Q: The target is the bleomycin resistance protein from Phyllobacteriaceae: MDTTTIENCTPFVRVASMKLAIPFYSSIGFKEDWRRQFDSAFPIFLSVSRDGVRLFLSEHAGDGVLGTRLFLNVSDVDHFHAECVSNGVSVDEAPQDMAFGVRQMSLRDVDGNVLVFATPLPRRLF

The starting antibody Fv is: VH: EVQLVESGGGLVQPGGSLRLSCATSGFTFIDYSLSWVRQPPGKALEWLGFINHENRDYTTEYSASVKGRFSISRDNSQSILYLQMNTLRAEDSATYYCARTEYDIVGLAYWGQGTSVTVSS VL: DIVMTQSPSSLAVSAGEKVTMSCKSSQSLRYFFSLKNLLAWYQQKPGQSPKLLIYWASKRASGVPDRFTGSGSGTDFTLTINGVQAEDLAVYYCKQFLKSSTFGGGTKLELK

Here is the predicted structure of the unmutated complex.
Amino acid sequence: MDTTTIENCTPFVRVASMKLAIPFYSSIGFKEDWRRQFDSAFPIFLSVSRDGVRLFLSEHAGDGVLGTRLFLNVSDVDHFHAECVSNGVSVDEAPQDMAFGVRQMSLRDVDGNVLVFATPLPRRLF
Amino acid sequence: EVQLVESGGGLVQPGGSLRLSCATSGFTFIDYSLSWVRQPPGKALEWLGFINHENRDYTTEYSASVKGRFSISRDNSQSILYLQMNTLRAEDSATYYCARTEYDIVGLAYWGQGTSVTVSS
Amino acid sequence: DIVMTQSPSSLAVSAGEKVTMSCKSSQSLRYFFSLKNLLAWYQQKPGQSPKLLIYWASKRASGVPDRFTGSGSGTDFTLTINGVQAEDLAVYYCKQFLKSSTFGGGTKLELK
């Protein structure tokens, strides 16, 4: 019997205004893949990606609530933080080590969505 | 409370022009798209078009039935929506409603009371 | 263009009865990656402006009694009134919000 796998995950992120949201996601390196909008008075749906990670940004209230929280693994959170600072991005919480084994920082978009970026801390081998 | 009040309806001859107004209150006008909808006597509702909100630079869209003859504009300082109707025909006789687009639910939840337009010689 | 077809065009019922009316679209009203259908139901009582009743095919607008139920998906939609009351006498319109915002032709509800 053939099996099937879950191949990836694309979270829906609710935004109130795509005009205000795009500069934030662009400032942290997400680029627009494509967009959908049926009637110009109606919500915009936008696919953005960086480094193979995709988010669906949606103005449609049926696609989620404002102020969600995402946890994104990043290879080097201190380098990512430096990138954010150099681009003028306001950092919500600066990188710090957490008891649960990651070094993490957070950003907050214009709609209160929180993006947590984390790098695993080295394990002790002894 | 949200209010929309249409005015400016009346009797007009074929080929004539008329401007309808929709006075609004109770909400931040520039944050909302607004639509015009008409209803001929005893007939179904017909969406005519809308004008977008500030986020979309107040662009307009029209149904095929009125495109080129009707134009929608807004006075953001006075919170008034307008419908300019040109080259009027007998089939344009209807009650005209303005309605506020509920962007987040994608619907028309707030409507005015309507203003009557009769195109007759 | 999306054509919205409502049936029946009119119907007469006794108070307290269950009423069902149909709205069919020429194309699916499902919003791409959402499970929401961009269809609304409106109630228009004689001499009054339309009132939003149901949005997203099945969600009641604020202040709408529980006796009103919207159902269906894709191209086939139903409005049900469970226990019709005198104040429910109206014309009911469905409207799609996918393209060029079209209304159905309406279903007139009358009391016997």
């Amino acid at each position: 019997m053939d099996t099937t796998t879950i191949e990836n995950c694309t979270p829906f992120v609710r935004v109130a205004s795509m005009k205000l949201a795009i500069p934030f996601y662009s400032s942290i390196g997400f680029k627009e893949d494509w967009r959908r909008q049926f009637d110009s008075a109606f919500p915009i749906f936008l696919s953005v990606s960086r480094d193979g990670v995709r988010l669906f940004l949606s103005e449609h209230a049926g696609d989620g609530v404002l102020g969600t929280r995402l946890f994104l693994n990043v290879s080097d959170v201190d380098h990512f933080h430096a990138e954010c600072v150099s681009n003028g991005v306001s950092v919500d919480e600066a990188p710090q080590d957490m008891a649960f084994g990651v070094r993490q920082m957070s950003l907050r978009d214009v709609d209160g969505n929180v993006l947590v970026f984390a790098t695993p801390l080295p394990r002790r081998l002894f | 409370e949200v209010q929309l009040v249409e005015s400016g309806g009346g009797l007009v001859q074929p080929g004539g022009s008329l401007r309808l107004s929709c006075a609004t209150s109770g909400f931040t006008f520039i944050d909302y798209s607004l639509s015009w909808v008409r209803q001929p006597p005893g007939k179904a509702l017909e969406w005519l078009g809308f004008i977008n909100h500030e986020n979309r630079d107040y662009t307009t869209e029209y149904s095929a039935s009125v495109k080129g003859r009707f134009s929608i504009s807004r006075d953001n300082s006075q919170s008034i929506l307008y419908l300019q109707m040109n080259t009027l025909r007998a089939e344009d006789s209807a009650t005209y409603y303005c309605a506020r687009t509920e962007y987040d639910i994608v619907g028309l939840a707030y409507w005015g009371q309507g203003t009557s337009v009769t195109v007759s010689s | 263009d999306i054509v919205m077809t409502q049936s029946p065009s009119s119907l007469a019922v006794s108070a307290g009865e269950k009423v069902t009316m149909s709205c069919k679209s020429s194309q699916s009203l499902r919003y791409f990656f959402s499970l929401k259908n961009l269809l609304a139901w409106y109630q228009q009582k004689p001499g009054q402006s339309p009132k939003l009743l149901i949005y997203w095919a099945s969600k009641r607008a604020s202040g709408v009694p529980d006796r009103f139920t919207g159902s269906g998906s894709g191209t086939d939609f139903t409005l049900t009134i469970n226990g019709v009351q005198a104040e429910d006498l109206a014309v009911y319109y469905c409207k799609q919000f996918l393209k060029s915002s079209t209304f159905g032709g309406g279903t007139k509800l009358e009391l016997k």

A: All structures and binding effects here come from computation, not measurement.

Q: Each chain is numbered sequentially, with H: for heavy, L: for light and no prefix for the target. L:Phe32, in CDR-L1, rests against Arg36 and Phe38. Is the L:F32L variant predicted to be a poorer binder than the start?

A: No, an equivalent one, so the start remains the running best. Leucine keeps Arg36 and trades Phe38 for Phe45, suggesting that a ring is optional here.

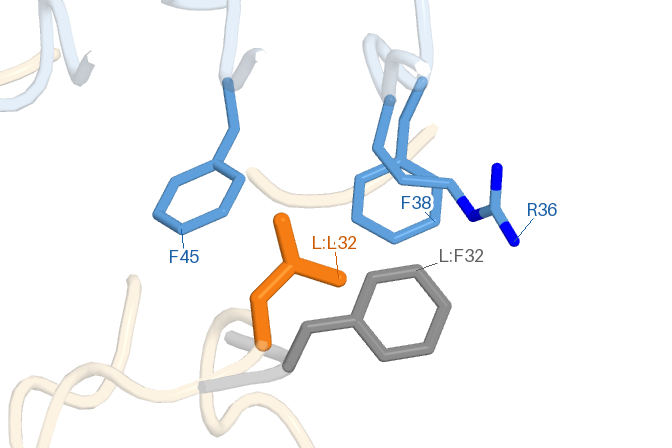
L:F32L near Arg36, Phe38 and Phe45, with the old side chain gray, the new one orange and target residues blue. The close-ups each come from a single predicted structure, whose polar contacts are dashed; a bond that most other predictions lack is treated as absent in the text.

Q: In CDR-H2, H:Arg56 hydrogen-bonds to the Ser40 and Phe42 backbone, touches Ile44 and forms a salt bridge with Glu59. L:Lys36 touches Gly62, while L:Lys99 has no steady partner. Will the target be bound less tightly after H:R56W+L:K36T+L:K99F?

A: Yes, less tightly in the prediction, and no reliable pose emerges. Losing arginine's polar network is a plausible cause, though it isn't isolated here.

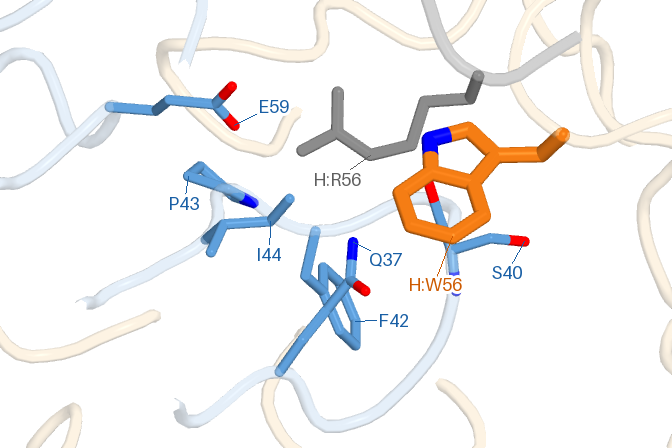
H:R56W near Ser40, Phe42, Ile44 and Glu59.

Q: L:Phe33 sits against Phe12, Trp34, Phe45 and Phe56. What's the likely effect of L:F33H?

A: Likely a large gain, making this the running best. Histidine keeps Phe45, meets His60 and hydrogen-bonds to Asp63, while L:Tyr31 gains a hydrogen bond to His60. A small polar ring seems to suit this border between aromatic and polar residues.

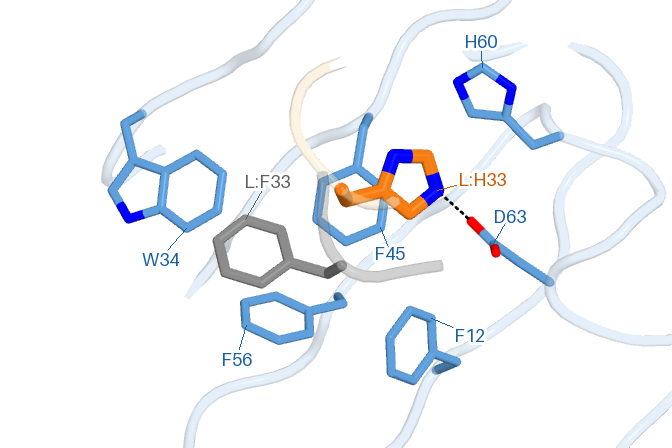
L:F33H among Phe12, Trp34, Phe45, His60 and Asp63.

Q: H:Val106 in CDR-H3 touches Phe38 and Phe42, and L:Phe97 in CDR-L3 also meets Phe42. Does H:V106M+L:F97S do anything to binding?

A: Yes, it greatly weakens predicted binding. Methionine covers Ala41, Phe42 and Pro43, but serine only grazes Phe42, and H:Asn55 loses a hydrogen bond to Glu59. Packing around Phe42 may be poorer in this setting.

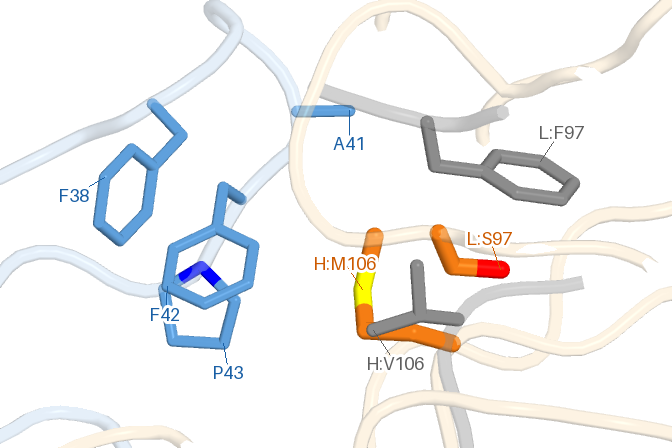
H:V106M+L:F97S around Phe38, Ala41, Phe42 and Pro43.

Q: H:Asn55 hydrogen-bonds to Ser17 and Glu59, L:Leu38 touches Phe38, and L:Leu98 brushes Phe38 and Asp39. True or false: with H:N55D+L:L38V+L:L98K, the binder no longer matches the running best.

A: False; it is predicted to bind better, and all three carry forward. Valine touches Phe38 and Phe42, while L:Lys98 lies against Phe38 and makes a backbone-to-backbone hydrogen bond with Asp39. These gains may outweigh placing aspartate, still bonded to Ser17, near the like charge of Glu59.

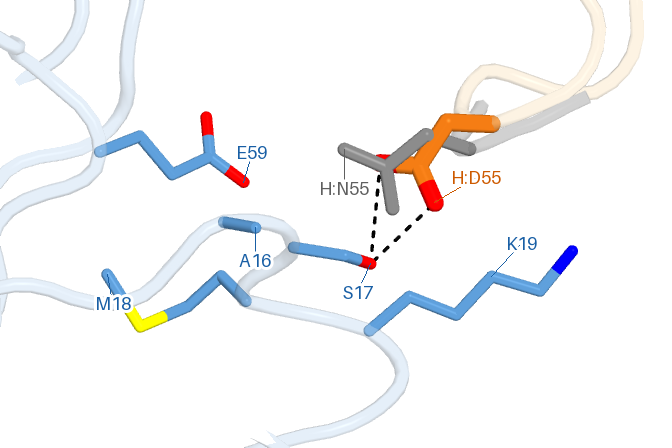
H:N55D near Ser17, Lys19 and Glu59.

Q: H:Tyr103 hydrogen-bonds to Asp39 and covers Ala41, Phe42 and Pro43. H:Val106 touches Phe42, and L:His33 meets Phe12, Phe45 and Asp63. Is H:Y103M+H:V106M+L:H33Q a poorer binder than the running best?

A: Yes, a poorer one by prediction. Both methionines touch Phe42 and Pro43, and glutamine keeps Phe12 and Phe45. The hydrogen bonds from tyrosine and histidine vanish, however, which may explain the loss.

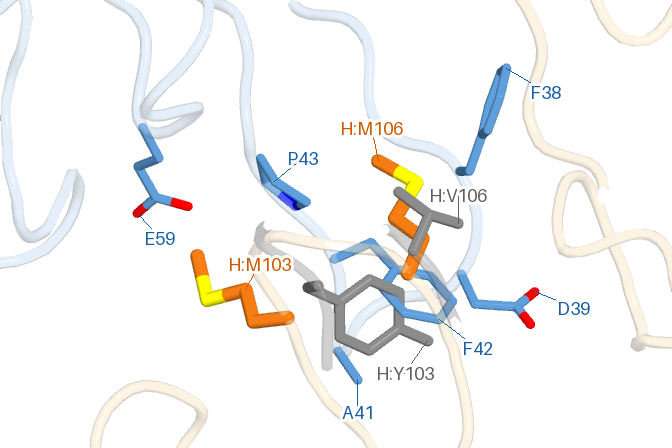
H:Y103M+H:V106M near Asp39, Phe42, Pro43 and Glu59.

Q: H:Arg56 still links Ser40, Phe42, Ile44 and Glu59. Will the target be bound less tightly after H:R56L alone?

A: Yes, much less tightly in the model, with no dependable pose. Leucine offers neither a positive charge nor side-chain hydrogen-bond donors, so arginine's polar interactions probably anchor this region.

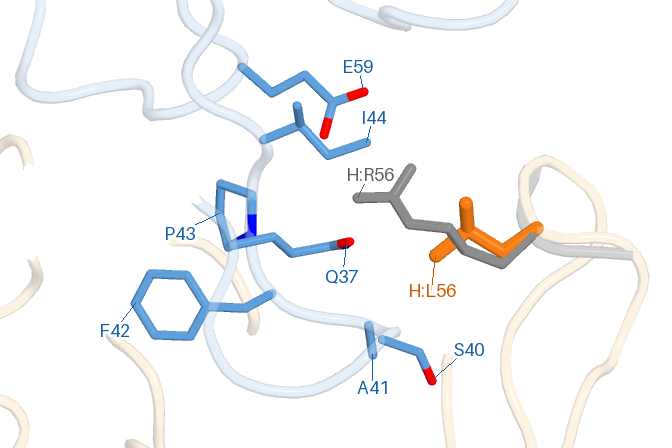
H:R56L, overlaid on the earlier design's pose, near Ser40, Phe42, Ile44 and Glu59.

Q: L:Trp56, in CDR-L2, leans on His60. What's the likely effect of L:W56K?

A: Likely no real change, and tryptophan stays. Lysine finds no lasting partner, so the His60 contact apparently contributes little.

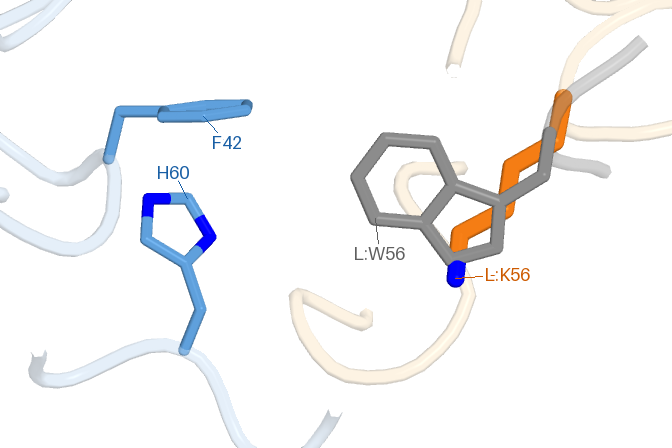
L:W56K near Phe42 and His60.

Q: H:Phe50 lies against Asp39 and Ala41, H:Asp104 grazes Ala61, and L:Lys36 grazes His60. Does H:F50L+H:D104E+L:K36Y do anything to binding?

A: Yes, predicted binding falls sharply. Glutamate gains a salt bridge with Arg14 and a backbone hydrogen bond with Ala61, and tyrosine touches Gly62. But leucine keeps only Ala41, and H:Tyr103 loses Ala41 and Phe42. The new contacts may not compensate for looser packing on that loop.

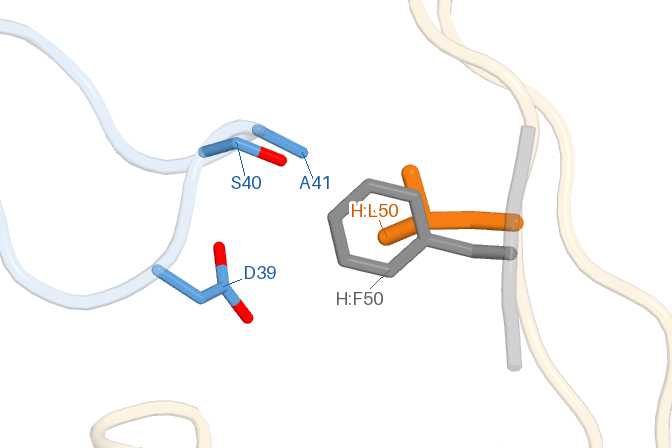
H:F50L beside Asp39, Ser40 and Ala41.

Q: H:Thr101 has no steady target contact, while L:Tyr31 touches Phe38, Phe42 and His60. True or false: with H:T101I+L:Y31M, the binder falls behind the running best.

A: False; modelled binding improves, and both are kept. Isoleucine reaches Ala41 and Phe42, while methionine retains Phe38 and His60. Added nonpolar cover on the loop could be responsible, though neither substitution is tested alone.

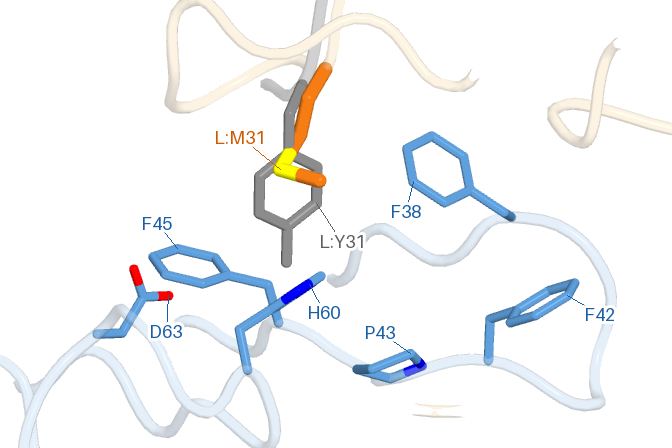
L:Y31M near Phe38, Phe42 and His60.

Q: H:Asp57 forms a salt bridge with Lys19, and H:Val106 touches Phe42. Is H:D57G+H:V106L a poorer binder than the running best?

A: Yes, it is predicted to be far poorer. Leucine touches Phe42 and Pro43, but glycine gives up the salt bridge, and H:Ile101 loses Ala41 and Phe42. Either loss could matter, and glycine may also loosen CDR-H2.

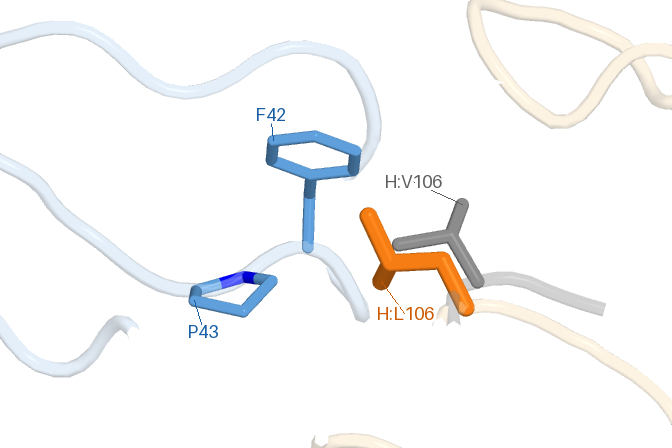
H:V106L beside Phe42 and Pro43.

Q: H:Leu34 has no steady target partner, H:Val106 and L:Phe97 touch Phe42, and the L:Ser100 backbone hydrogen-bonds to Asp39. Will the target be bound less tightly after H:L34I+H:V106M+L:F97S+L:S100K?

A: No, more tightly according to the prediction, so this becomes the running best. Isoleucine makes no steady contact, methionine adds Pro43, and serine touches Phe42. L:Lys100 keeps the Asp39 bond, L:Lys98 regains its own, and H:Glu61 no longer sits near Asp39's negative charge.

H:V106M+L:F97S fared badly before, so its effect apparently depends on the surrounding residues. Better charge balance near Asp39 may help here.

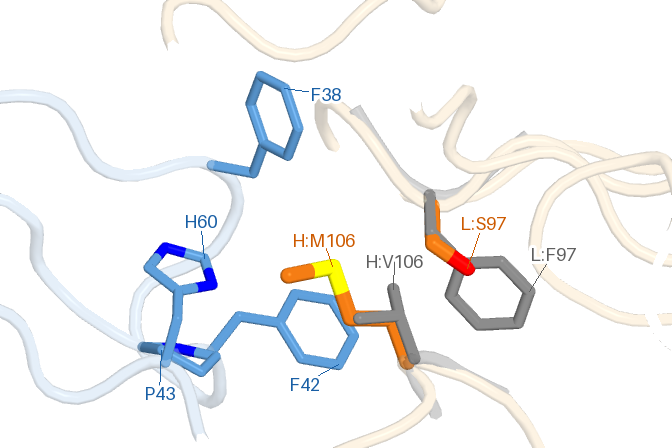
H:V106M+L:F97S around Phe38, Phe42, Pro43 and His60.

Q: H:Phe50 touches Asp39 and Ala41, and H:Asn52 hydrogen-bonds to Ser40 and touches Ala41. L:Met31 and L:Lys98 meet Phe38, the latter also bonding to Asp39. What's the likely effect of H:F50L+H:N52Y+L:M31W+L:K98S?

A: Likely a large loss. Without a trustworthy pose, contacts cannot explain it, though the bulky new rings might crowd the target's loop.

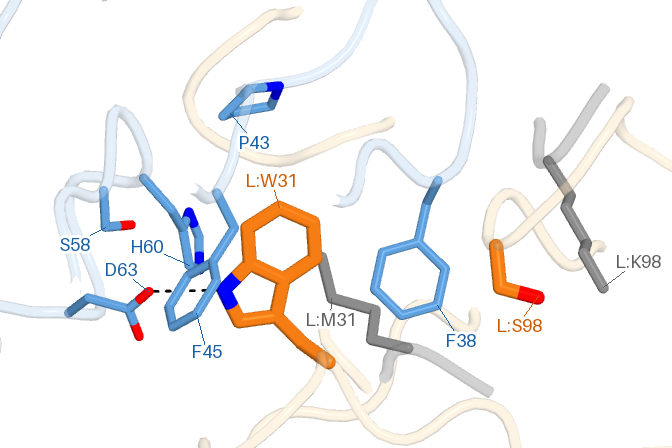
L:M31W+L:K98S near Phe38, Phe45 and His60.

Q: H:Phe50 still covers Asp39 and Ala41, and L:Lys99 brushes Asp39. Does H:F50S+L:K99L do anything to binding?

A: Yes, it weakens computed binding. Neither new residue holds a contact. Every variant replacing H:Phe50 fares worse, suggesting its broad ring matters, although each includes other substitutions.

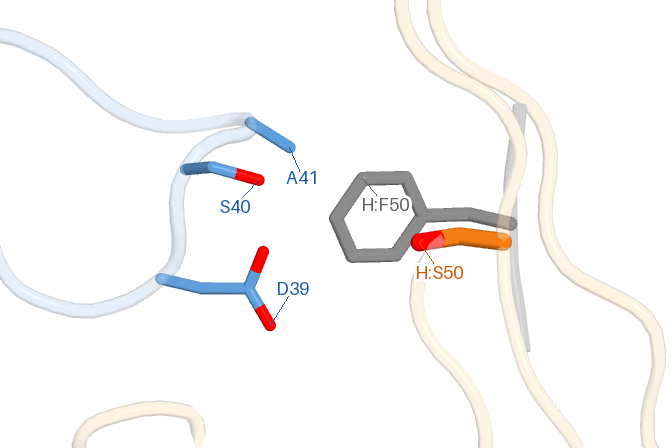
H:F50S beside Asp39, Ser40 and Ala41.

Q: H:Ser33 grazes Ala41, and H:Asp55 hydrogen-bonds to Ser17 near Glu59. True or false: with H:S33H+H:D55G, the binder no longer binds as well as the running best.

A: True, it is expected to bind far less well. Histidine hydrogen-bonds to the Ala41 backbone, and the H:Glu54 backbone bonds to Lys19, which glycine only brushes. Losing the Ser17 bond or loosening CDR-H2 may outweigh those additions.

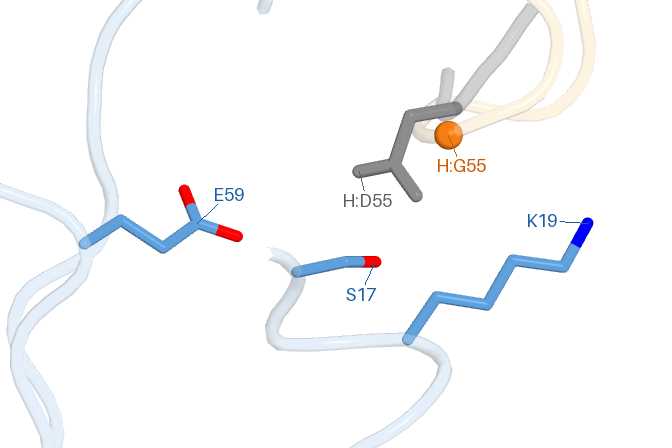
H:D55G near Ser17, Lys19 and Glu59.

Q: H:Asp55 bonds to Ser17, H:Arg56 to Glu59 and the target backbone, and H:Asp57 to Lys19, while H:Asp104 grazes Ala61. Is H:D55N+H:R56K+H:D57E+H:D104E a poorer binder than the running best?

A: Yes, far poorer in the prediction. H:Lys56, H:Glu57 and H:Glu104 form salt bridges with Glu59, Lys19 and Arg14, respectively. Yet asparagine scarcely reaches Ser17, and lysine lacks arginine's backbone bonds and Ile44 contact. Matching charge alone seems insufficient.

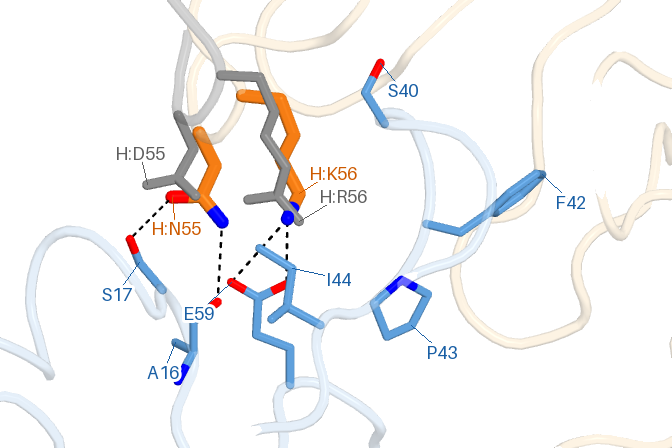
H:D55N+H:R56K near Ser17, Ser40, Phe42, Ile44 and Glu59.

Q: Which design is best overall?

A: The one carrying H:L34I+H:N55D+H:T101I+H:V106M and L:Y31M+L:F33H+L:L38V+L:F97S+L:L98K+L:S100K. It has a confidently modelled interface and is predicted to bind far better than the start.

Its sequence is: VH: EVQLVESGGGLVQPGGSLRLSCATSGFTFIDYSISWVRQPPGKALEWLGFINHEDRDYTTEYSASVKGRFSISRDNSQSILYLQMNTLRAEDSATYYCARIEYDIMGLAYWGQGTSVTVSS VL: DIVMTQSPSSLAVSAGEKVTMSCKSSQSLRMFHSLKNVLAWYQQKPGQSPKLLIYWASKRASGVPDRFTGSGSGTDFTLTINGVQAEDLAVYYCKQSKKKSTFGGGTKLELK

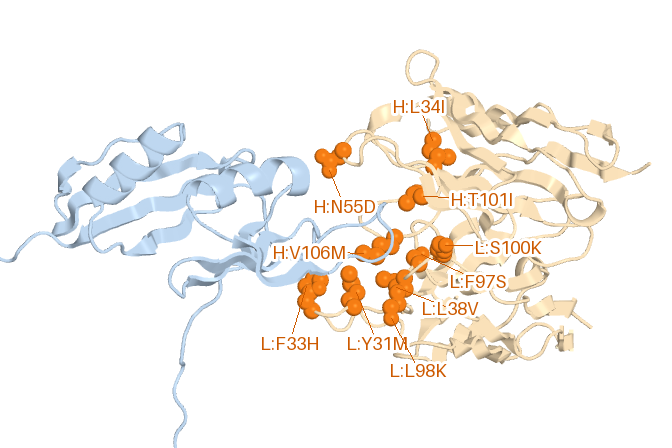
The final complex, with the target pale blue, the binder pale orange and side chains that differ from the start as orange spheres.

Q: What does this target want from a binder?

A: The predictions favor a close fit around the loop from Phe38 to Pro43, with polar anchors on either side. The clearest preferences are arginine at H:56, linking Glu59 to that loop's backbone, and histidine at L:33, between Phe45 and Asp63.

Combined substitutions give less certain support for aromatic H:Phe50 and H:Tyr103 over Ala41, nonpolar H:Ile101 and H:Met106 on Phe42, and L:Met31 and L:Val38 on Phe38. They also favor lysines at L:98 and L:100 beside Asp39, and short polar side chains in CDR-H2: H:Asn52 for Ser40, H:Asp55 for Ser17 and H:Asp57 for Lys19.

L:32 and L:56 appear tolerant. The predictions argue against replacing H:Arg56, shrinking H:Phe50, putting glycine at H:55 or H:57, or trading loop contacts for an extra salt bridge.